Target, the carrier domain of the Candida glabrata L-2-aminoadipate reductase large subunit: SEFNQQEREIRDLWLECLPTKPTSISPEDSFFDLGGHSILATKMIFTVKKQLNVELPLGTIFKYPTIKAFAAEVSRLK

Starting antibody Fv: VH: QVQLQQSGPDVVRPGVSVKISCKGSGYIINKNFIHWVKQSHAKSLEWIGVISPELGFIKYNQKFKGKAAITVDKSSSTAYLELARLTSEDSAIYYCASTSDEPYIAYWGQGTSVTVSS VL: DIVLTQSPATLSVTPGDSVSLSCRASQTVYNYLHWYQQKSHESPRLLIKYASTLESGIPSRFSGSGSGTDFTLSINSVETEDFGMYFCQQGLQLPFTFGAGTKLELK

Predicted structure:
Amino acid sequence: SEFNQQEREIRDLWLECLPTKPTSISPEDSFFDLGGHSILATKMIFTVKKQLNVELPLGTIFKYPTIKAFAAEVSRLK
Amino acid sequence: QVQLQQSGPDVVRPGVSVKISCKGSGYIINKNFIHWVKQSHAKSLEWIGVISPELGFIKYNQKFKGKAAITVDKSSSTAYLELARLTSEDSAIYYCASTSDEPYIAYWGQGTSVTVSS
Amino acid sequence: DIVLTQSPATLSVTPGDSVSLSCRASQTVYNYLHWYQQKSHESPRLLIKYASTLESGIPSRFSGSGSGTDFTLSINSVETEDFGMYFCQQGLQLPFTFGAGTKLELK
């Protein structure tokens, strides 16, 4: 349940986009279970491009919906 | 009170283009997500796309790529929908609509009727 | 795209009746299902957001329920101003998609 470095970066980006901050968060938490949806996903993908210089299609979050899975995909594309 | 004022109805010939305007307050147009929705004769609603002027992005329904162009003029607080190479299938009511970053559409303009006559 | 199927296509009722409108999604949309009312010659009006949350200013006779793929809009004791079209919309994915609507009309 510990975050690696990439997972911490993704966690922080997701928390910028989510409407409320959860009381606890883990690498296995889904974007959608944390209150995410299509419009917030669009904002999050844009933020990843700006801050991490990784361009992702919107569909990435549906294929890799957890912090852990999403962070792994971001790392793969760096 | 949020108000979006759209341009009046258009009757146009096939093959031309039309540009629909949607004027709101500066905050609404510049800070919110501005959606465009088509309502055809059968009353079905189709989402065309969304623009976020603040964030600098735009997303289209793939079905409307090449047909629709969404723009914003921040200085006039006006969003635009341009429809190209019109056919009878484009005859519909077109709505602009505004919401913050929510997954629903809270505030709708009055609609603009476009009629493509032969 | 996520397909939303509304049923029935038409509901003919007398004021005072209680009714339920169905919306089914082709895949889970979690609770990202929203309901709109459209009266003749008017723009759509948001009624219910996130499946069950009543929008401010909407009468309490309207309620929503469901999650995942099966959703219901209920009107307890229909009033004459309620006649019109009702649409569901999913916001989980872009493009947003809408159901074809249910027409609520006087019997």

Residues are numbered sequentially along each chain, with H: and L: marking the antibody's heavy and light chains; target residues have no prefix. The site comprised helical residues Phe32, Asp33, Ser38, Ile39, Leu40, Thr42, Lys43, Phe46, Leu58 and Phe62, together with loop residues Gly36 and His37. All structures and outcomes were computed, so however credible they appear, none has been measured. Each step was compared with the baseline, the best design up to that point.

## Step 1: H:33

H:Phe33→Tyr, in CDR-H1, ranked better and became the baseline. Phenylalanine had lain against Ile39 and Lys43, whereas tyrosine met only Ile39. The replacement added a hydroxyl to the ring, but the contacts did not explain the gain.

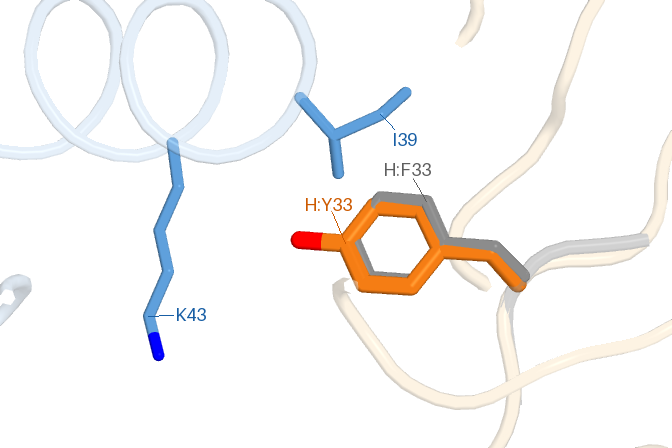
H:Phe33→Tyr beside Ile39 and Lys43, with the old side chain gray, the new one orange and target residues blue. The close-ups each come from a single predicted structure, whose polar contacts are dashed; the description keeps to bonds found in a majority of the models.

## Step 2: H:33 and L:32

Together, H:Tyr33→Asp and L:Tyr32→Gln ranked worse. Aspartate exchanged the Ile39 contact for a salt bridge with Lys43. Glutamine, in CDR-L1, still hydrogen-bonded to the Gly36 backbone and touched His37, but lost the bond to Gly35. The new charge pair may not have repaid the lost aromatic packing.

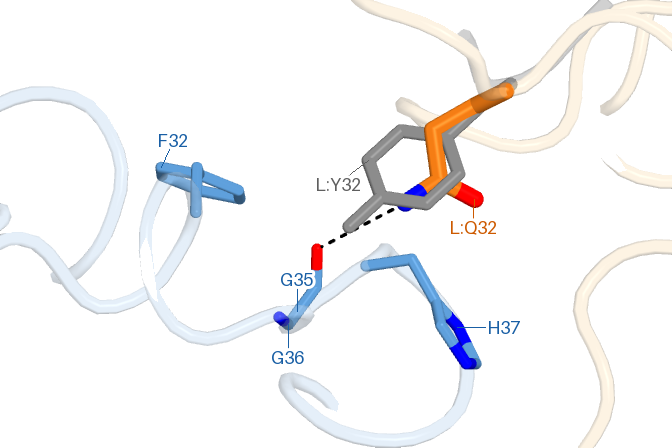
L:Tyr32→Gln near Phe32, Gly35, Gly36 and His37.

## Step 3: L:92 and L:93

The CDR-L3 pair L:Leu92→Asn and L:Gln93→Phe also ranked worse. Asparagine preserved the backbone hydrogen bond with Ser38 but lost Phe32, while phenylalanine met Phe62 just as glutamine had. Removing a nonpolar neighbour from Phe32 was a plausible cost.

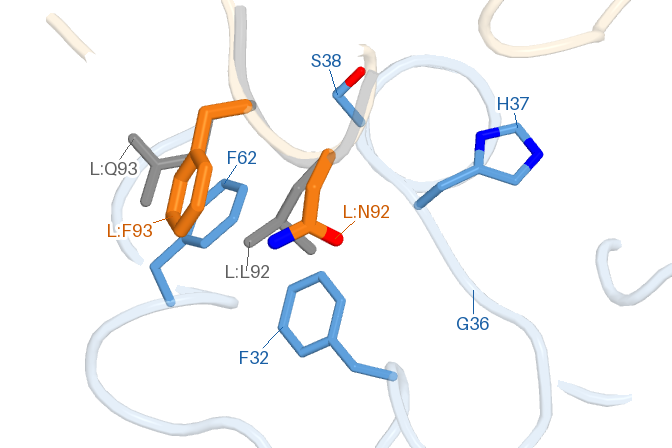
L:Leu92→Asn and L:Gln93→Phe with Phe32, Ser38 and Phe62.

## Step 4: L:92, L:94 and L:95

Combining L:Leu92→Met, L:Leu94→Phe and L:Pro95→Glu gave a worse rank. Methionine added Phe62 to its contacts, and phenylalanine stayed against Ser38, while H:Asp101 lost Leu40. Neither residue at L:95 consistently touched the target, but proline restricts the backbone, and its removal may have loosened CDR-L3.

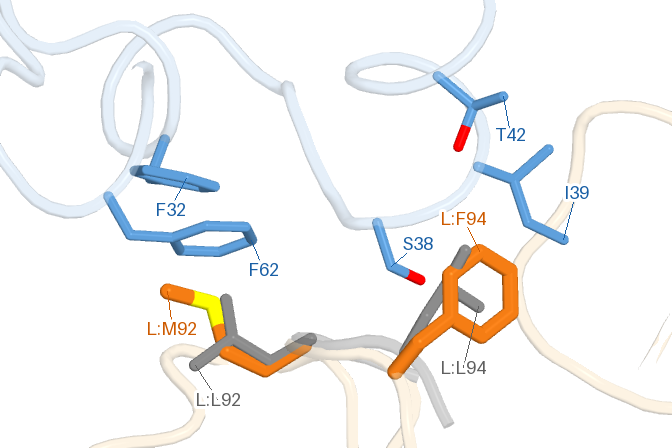
L:Leu92→Met and L:Leu94→Phe among Phe32, Ser38, Ile39, Thr42 and Phe62.

## Step 5: L:30

L:Tyr30→Asn left the rank about level, and the baseline was kept. Tyrosine had rested on Phe32, which the shorter asparagine only grazed. That ring contact apparently contributed little in this design.

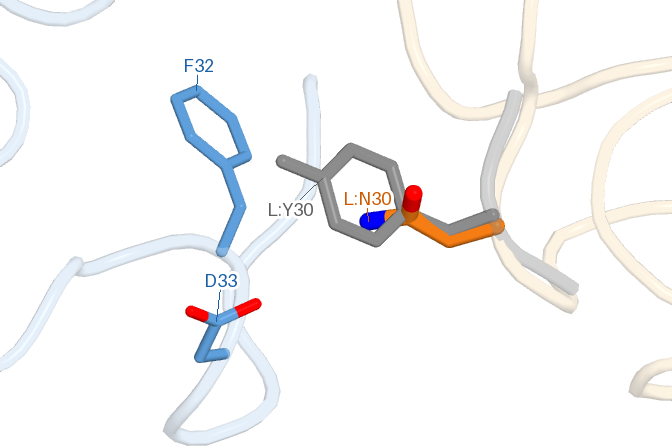
L:Tyr30→Asn beside Phe32 and Asp33.

## Step 6: H:101, H:102 and L:92

H:Asp101→Trp, H:Glu102→Asn and L:Leu92→Met ranked better and were carried forward. In CDR-H3, aspartate's Lys43 salt bridge and Leu40 contact gave way to tryptophan lying against Lys43, which H:Leu55 no longer reached. H:102 remained at the fringe of His37 and Ile39, and methionine preserved leucine's contacts. A broad ring can cover lysine's hydrocarbon stem, which may have helped, though no replacement was tested alone.

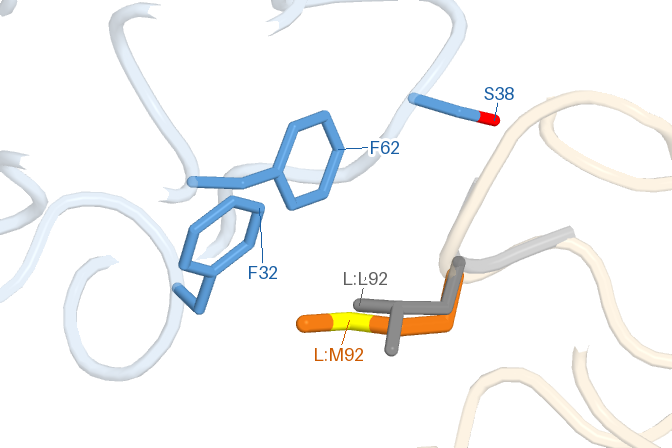
L:Leu92→Met with Phe32, Ser38 and Phe62.

## Step 7: H:55 and L:32

With H:Leu55→Met and L:Tyr32→Asn, the design ranked better again and became the baseline. Methionine, in CDR-H2, met Phe46 as leucine had. Asparagine gave up tyrosine's hydrogen bonds to the Gly35 and Gly36 backbone and merely brushed Gly36 and His37. The contacts offered no reason for the improvement, but suggested that those bonds were dispensable.

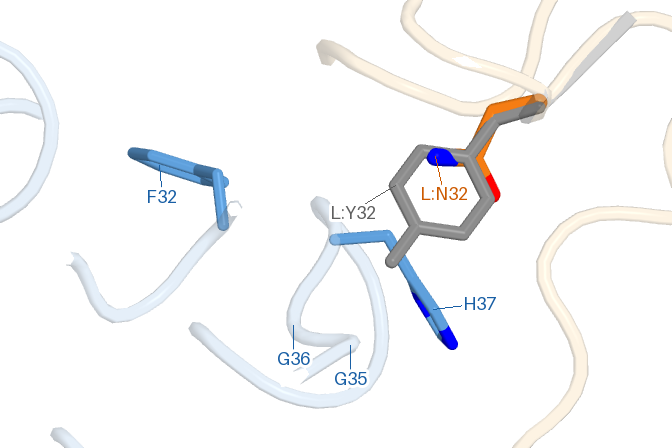
L:Tyr32→Asn near Gly35, Gly36 and His37.

## Step 8: H:33, H:102 and L:96

A worse rank followed H:Tyr33→Glu, H:Asn102→Val and L:Phe96→Ile. In the baseline, tyrosine now touched Thr42 and hydrogen-bonded to it; glutamate retained only Ile39. Isoleucine lost phenylalanine's contact with Ile39, and valine stayed peripheral. Although H:Trp101 and H:Lys59 gained contacts, stripping the rings from around Ile39 probably cost more.

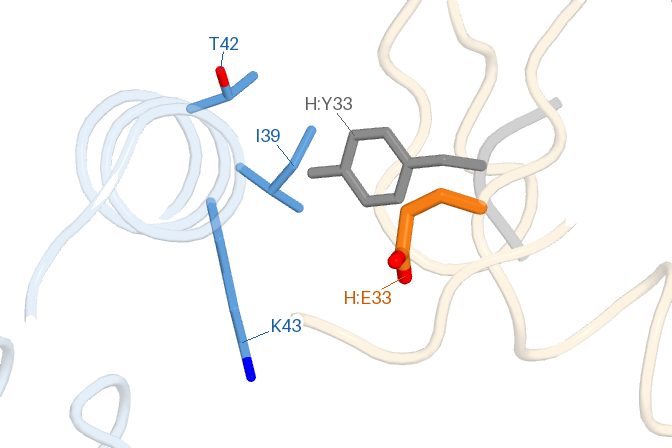
H:Tyr33→Glu with Ile39, Thr42 and Lys43.

## Step 9: L:91 and L:94

L:Gly91→Leu with L:Leu94→Lys ranked far worse, and the complex could not be modelled reliably. In the baseline, the glycine backbone hydrogen-bonded to Ser38, and leucine lay against the same residue. Either added bulk at L:91 or a charge at L:94 could have disturbed this close approach.

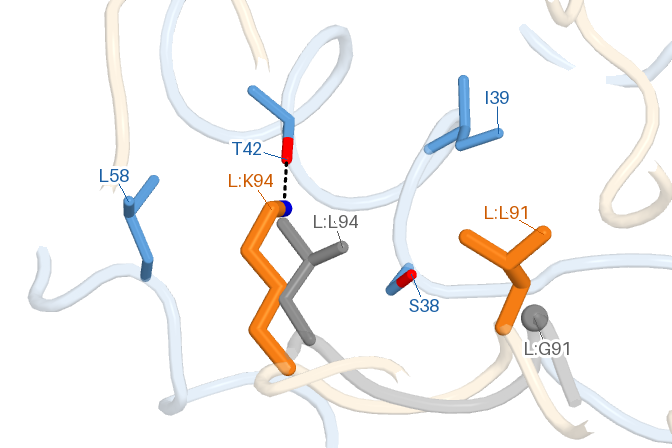
L:Gly91→Leu and L:Leu94→Lys with Ser38, Ile39, Thr42 and Leu58.

## Step 10: H:35, L:30 and L:91

The combination of H:His35→Phe, L:Tyr30→Ile and L:Gly91→Lys likewise ranked far worse, with no dependable placement on the target. Histidine had only skimmed Ile39, while tyrosine had covered Phe32 and Asp33. Glycine's replacement was shared with step 9, suggesting limited room beside Ser38, though the other changes could have contributed.

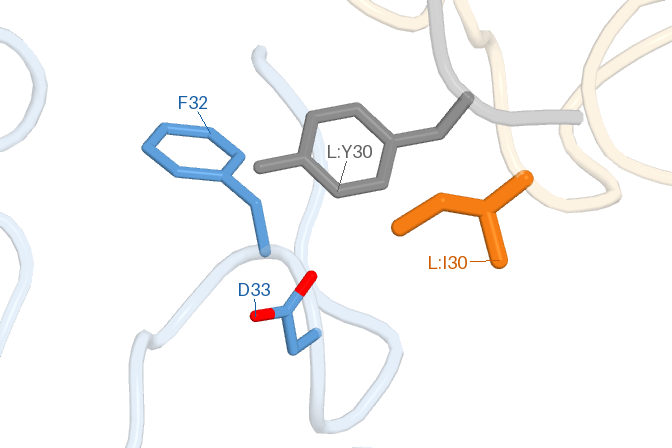
L:Tyr30→Ile beside Phe32 and Asp33.

## Step 11: H:102 and L:30

H:Asn102→Leu and L:Tyr30→Gln produced a far worse rank. Leucine remained marginal to His37 and Ile39, while glutamine traded ring packing for hydrogen bonds to Asp33 and the Phe32 backbone. Since losing this tyrosine had mattered little in step 5, the contacts did not account for so large a drop.

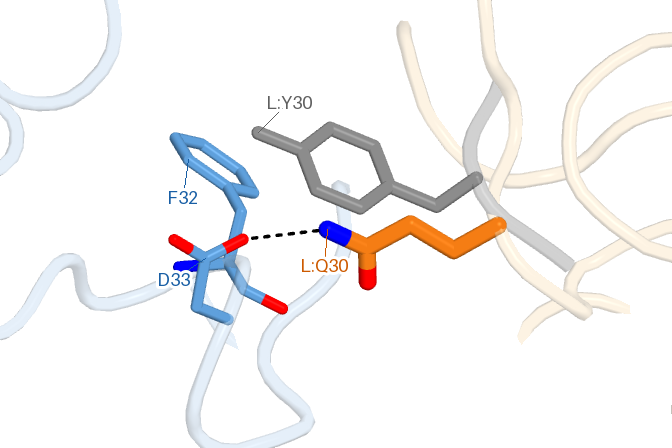
L:Tyr30→Gln beside Phe32 and Asp33.

## Step 12: H:56 and L:94

The pair H:Gly56→Asp and L:Leu94→Phe ranked better and formed the new baseline. H:56 made no lasting target contact before or after. Where leucine had met only Ser38, phenylalanine also reached Ile39, Thr42 and Leu58; H:Phe57 gained Leu58, and L:Asn32 settled against His37. Fuller coverage of this largely nonpolar patch was a likely, though unisolated, cause. Both L:Met92 and L:Phe94 had now appeared in improved designs, casting suspicion on L:Pro95→Glu in step 4.

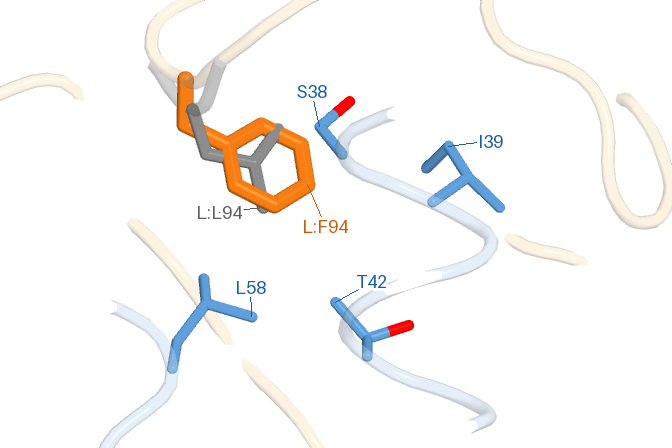
L:Leu94→Phe among Ser38, Ile39, Thr42 and Leu58.

## Step 13: H:102 and H:103

Introducing H:Asn102→Tyr and H:Pro103→Met made the design rank far worse, and its position on the target became uncertain. Proline had rested against His37, with asparagine just touching His37 and Ile39. The larger side chains may have crowded this region or reshaped CDR-H3.

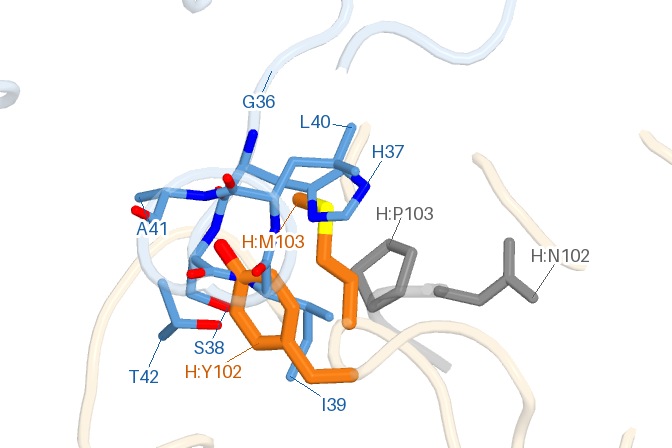
H:Asn102→Tyr and H:Pro103→Met laid onto the earlier design's pose, near His37, Ser38, Ile39 and Leu40.

## Step 14: H:55 and L:50

H:Met55→Arg together with L:Tyr50→Phe ranked far worse. Methionine had by now spanned Lys43 and Phe46, but arginine kept only Phe46. In CDR-L2, phenylalanine lost tyrosine's faint contact with His37. Repulsion between arginine and Lys43 was a reasonable explanation, although the light-chain change could not be excluded.

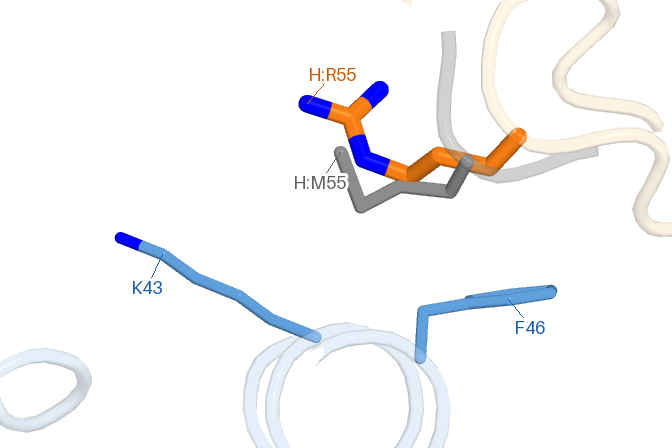
H:Met55→Arg with Lys43 and Phe46.

## Step 15: H:103 and L:94

The design carrying H:Pro103→Arg and L:Phe94→Gln ranked far worse and yielded no trustworthy model of the complex. It removed both the proline beside His37 and the ring covering Ile39, Thr42 and Leu58. Flexible polar side chains were presumably poor substitutes at one or both positions.

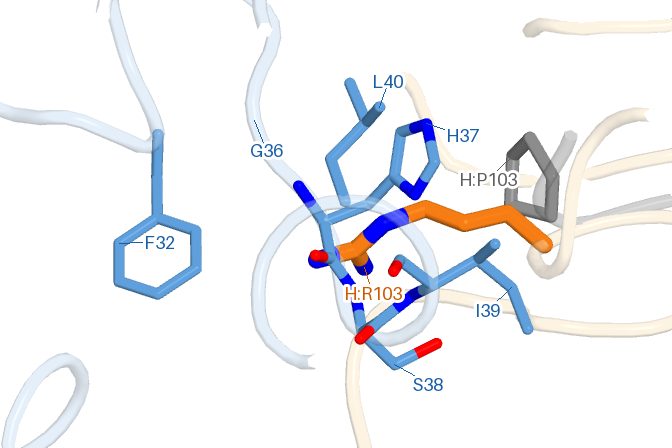
H:Pro103→Arg laid onto the earlier design's pose, near Gly36, His37, Ser38 and Ile39.

## Step 16: H:33, L:30 and L:91

For H:Tyr33→Leu, L:Tyr30→Met and L:Gly91→Tyr, the rank was far worse. Leucine kept Ile39 but could not hydrogen-bond to Thr42, and methionine kept Phe32 but lost Asp33. The new tyrosine retained the backbone bond to Ser38 and reached His37. Elsewhere, H:Phe57 gained Phe46 and H:Trp101 gained Ile39, while L:Phe94 lost Thr42. Bulk at L:91 may have shifted the interface, though the lost hydrogen bond could also have mattered.

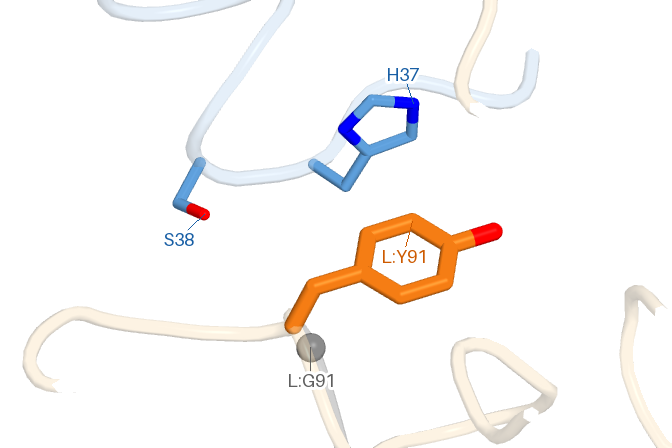
L:Gly91→Tyr beside His37 and Ser38.

## Step 17: H:103

On its own, H:Pro103→Leu ranked far worse. Leucine kept the His37 contact and added Ile39, and H:Tyr33 and L:Tyr30 also gained interactions, but L:Asn32 lost His37. Such a drop despite added contacts suggested that proline's compact, rigid ring held CDR-H3 in a suitable shape, consistent with steps 13 and 15.

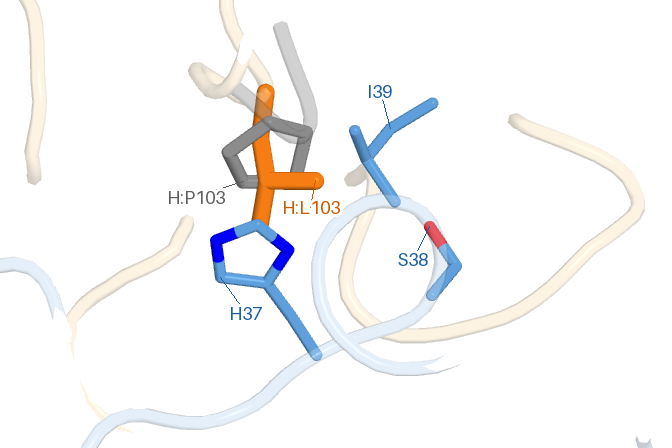
H:Pro103→Leu with His37, Ser38 and Ile39.

## The final design and the target's preferences

The design from step 12 was the best overall, ranking far better than the start with a confidently predicted interface. It carried H:Phe33→Tyr, H:Leu55→Met, H:Gly56→Asp, H:Asp101→Trp, H:Glu102→Asn, L:Tyr32→Asn, L:Leu92→Met and L:Leu94→Phe.

Final sequences: VH: QVQLQQSGPDVVRPGVSVKISCKGSGYIINKNYIHWVKQSHAKSLEWIGVISPEMDFIKYNQKFKGKAAITVDKSSSTAYLELARLTSEDSAIYYCASTSWNPYIAYWGQGTSVTVSS VL: DIVLTQSPATLSVTPGDSVSLSCRASQTVYNNLHWYQQKSHESPRLLIKYASTLESGIPSRFSGSGSGTDFTLSINSVETEDFGMYFCQQGMQFPFTFGAGTKLELK

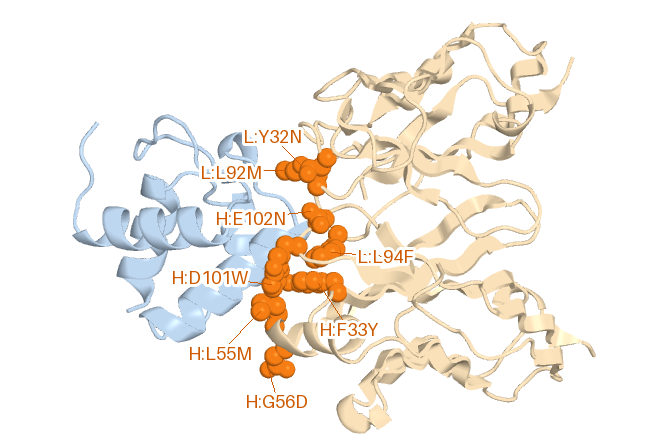
The whole final complex, with the target pale blue, the binder pale orange and side chains that differ from the start as orange spheres.

The predictions favored aromatic cover around Ile39, Thr42 and Leu58, supplied by H:Tyr33, H:Phe57, L:Phe94 and L:Phe96, with the tyrosine also hydrogen-bonding to Thr42. They favored uncharged packing over Lys43 and Phe46, from H:Trp101 and H:Met55, and a nonpolar side chain at L:92 against Phe32. Proline at H:103, beside His37, and glycine at L:91, whose backbone joined that of L:92 in bonding to Ser38, appeared best left in place.

Only the preferences for H:Tyr33 over phenylalanine and H:Pro103 over leucine were isolated; the rest were inferred from combined replacements or modelled contacts. With that caveat, the predictions argued against bulk at L:91, loss of proline at H:103 or L:95, acidic residues at H:33, arginine at H:55 and polar or charged residues at L:94. A salt bridge to Lys43 was not needed for a high rank, and extra contacts alone did not secure one.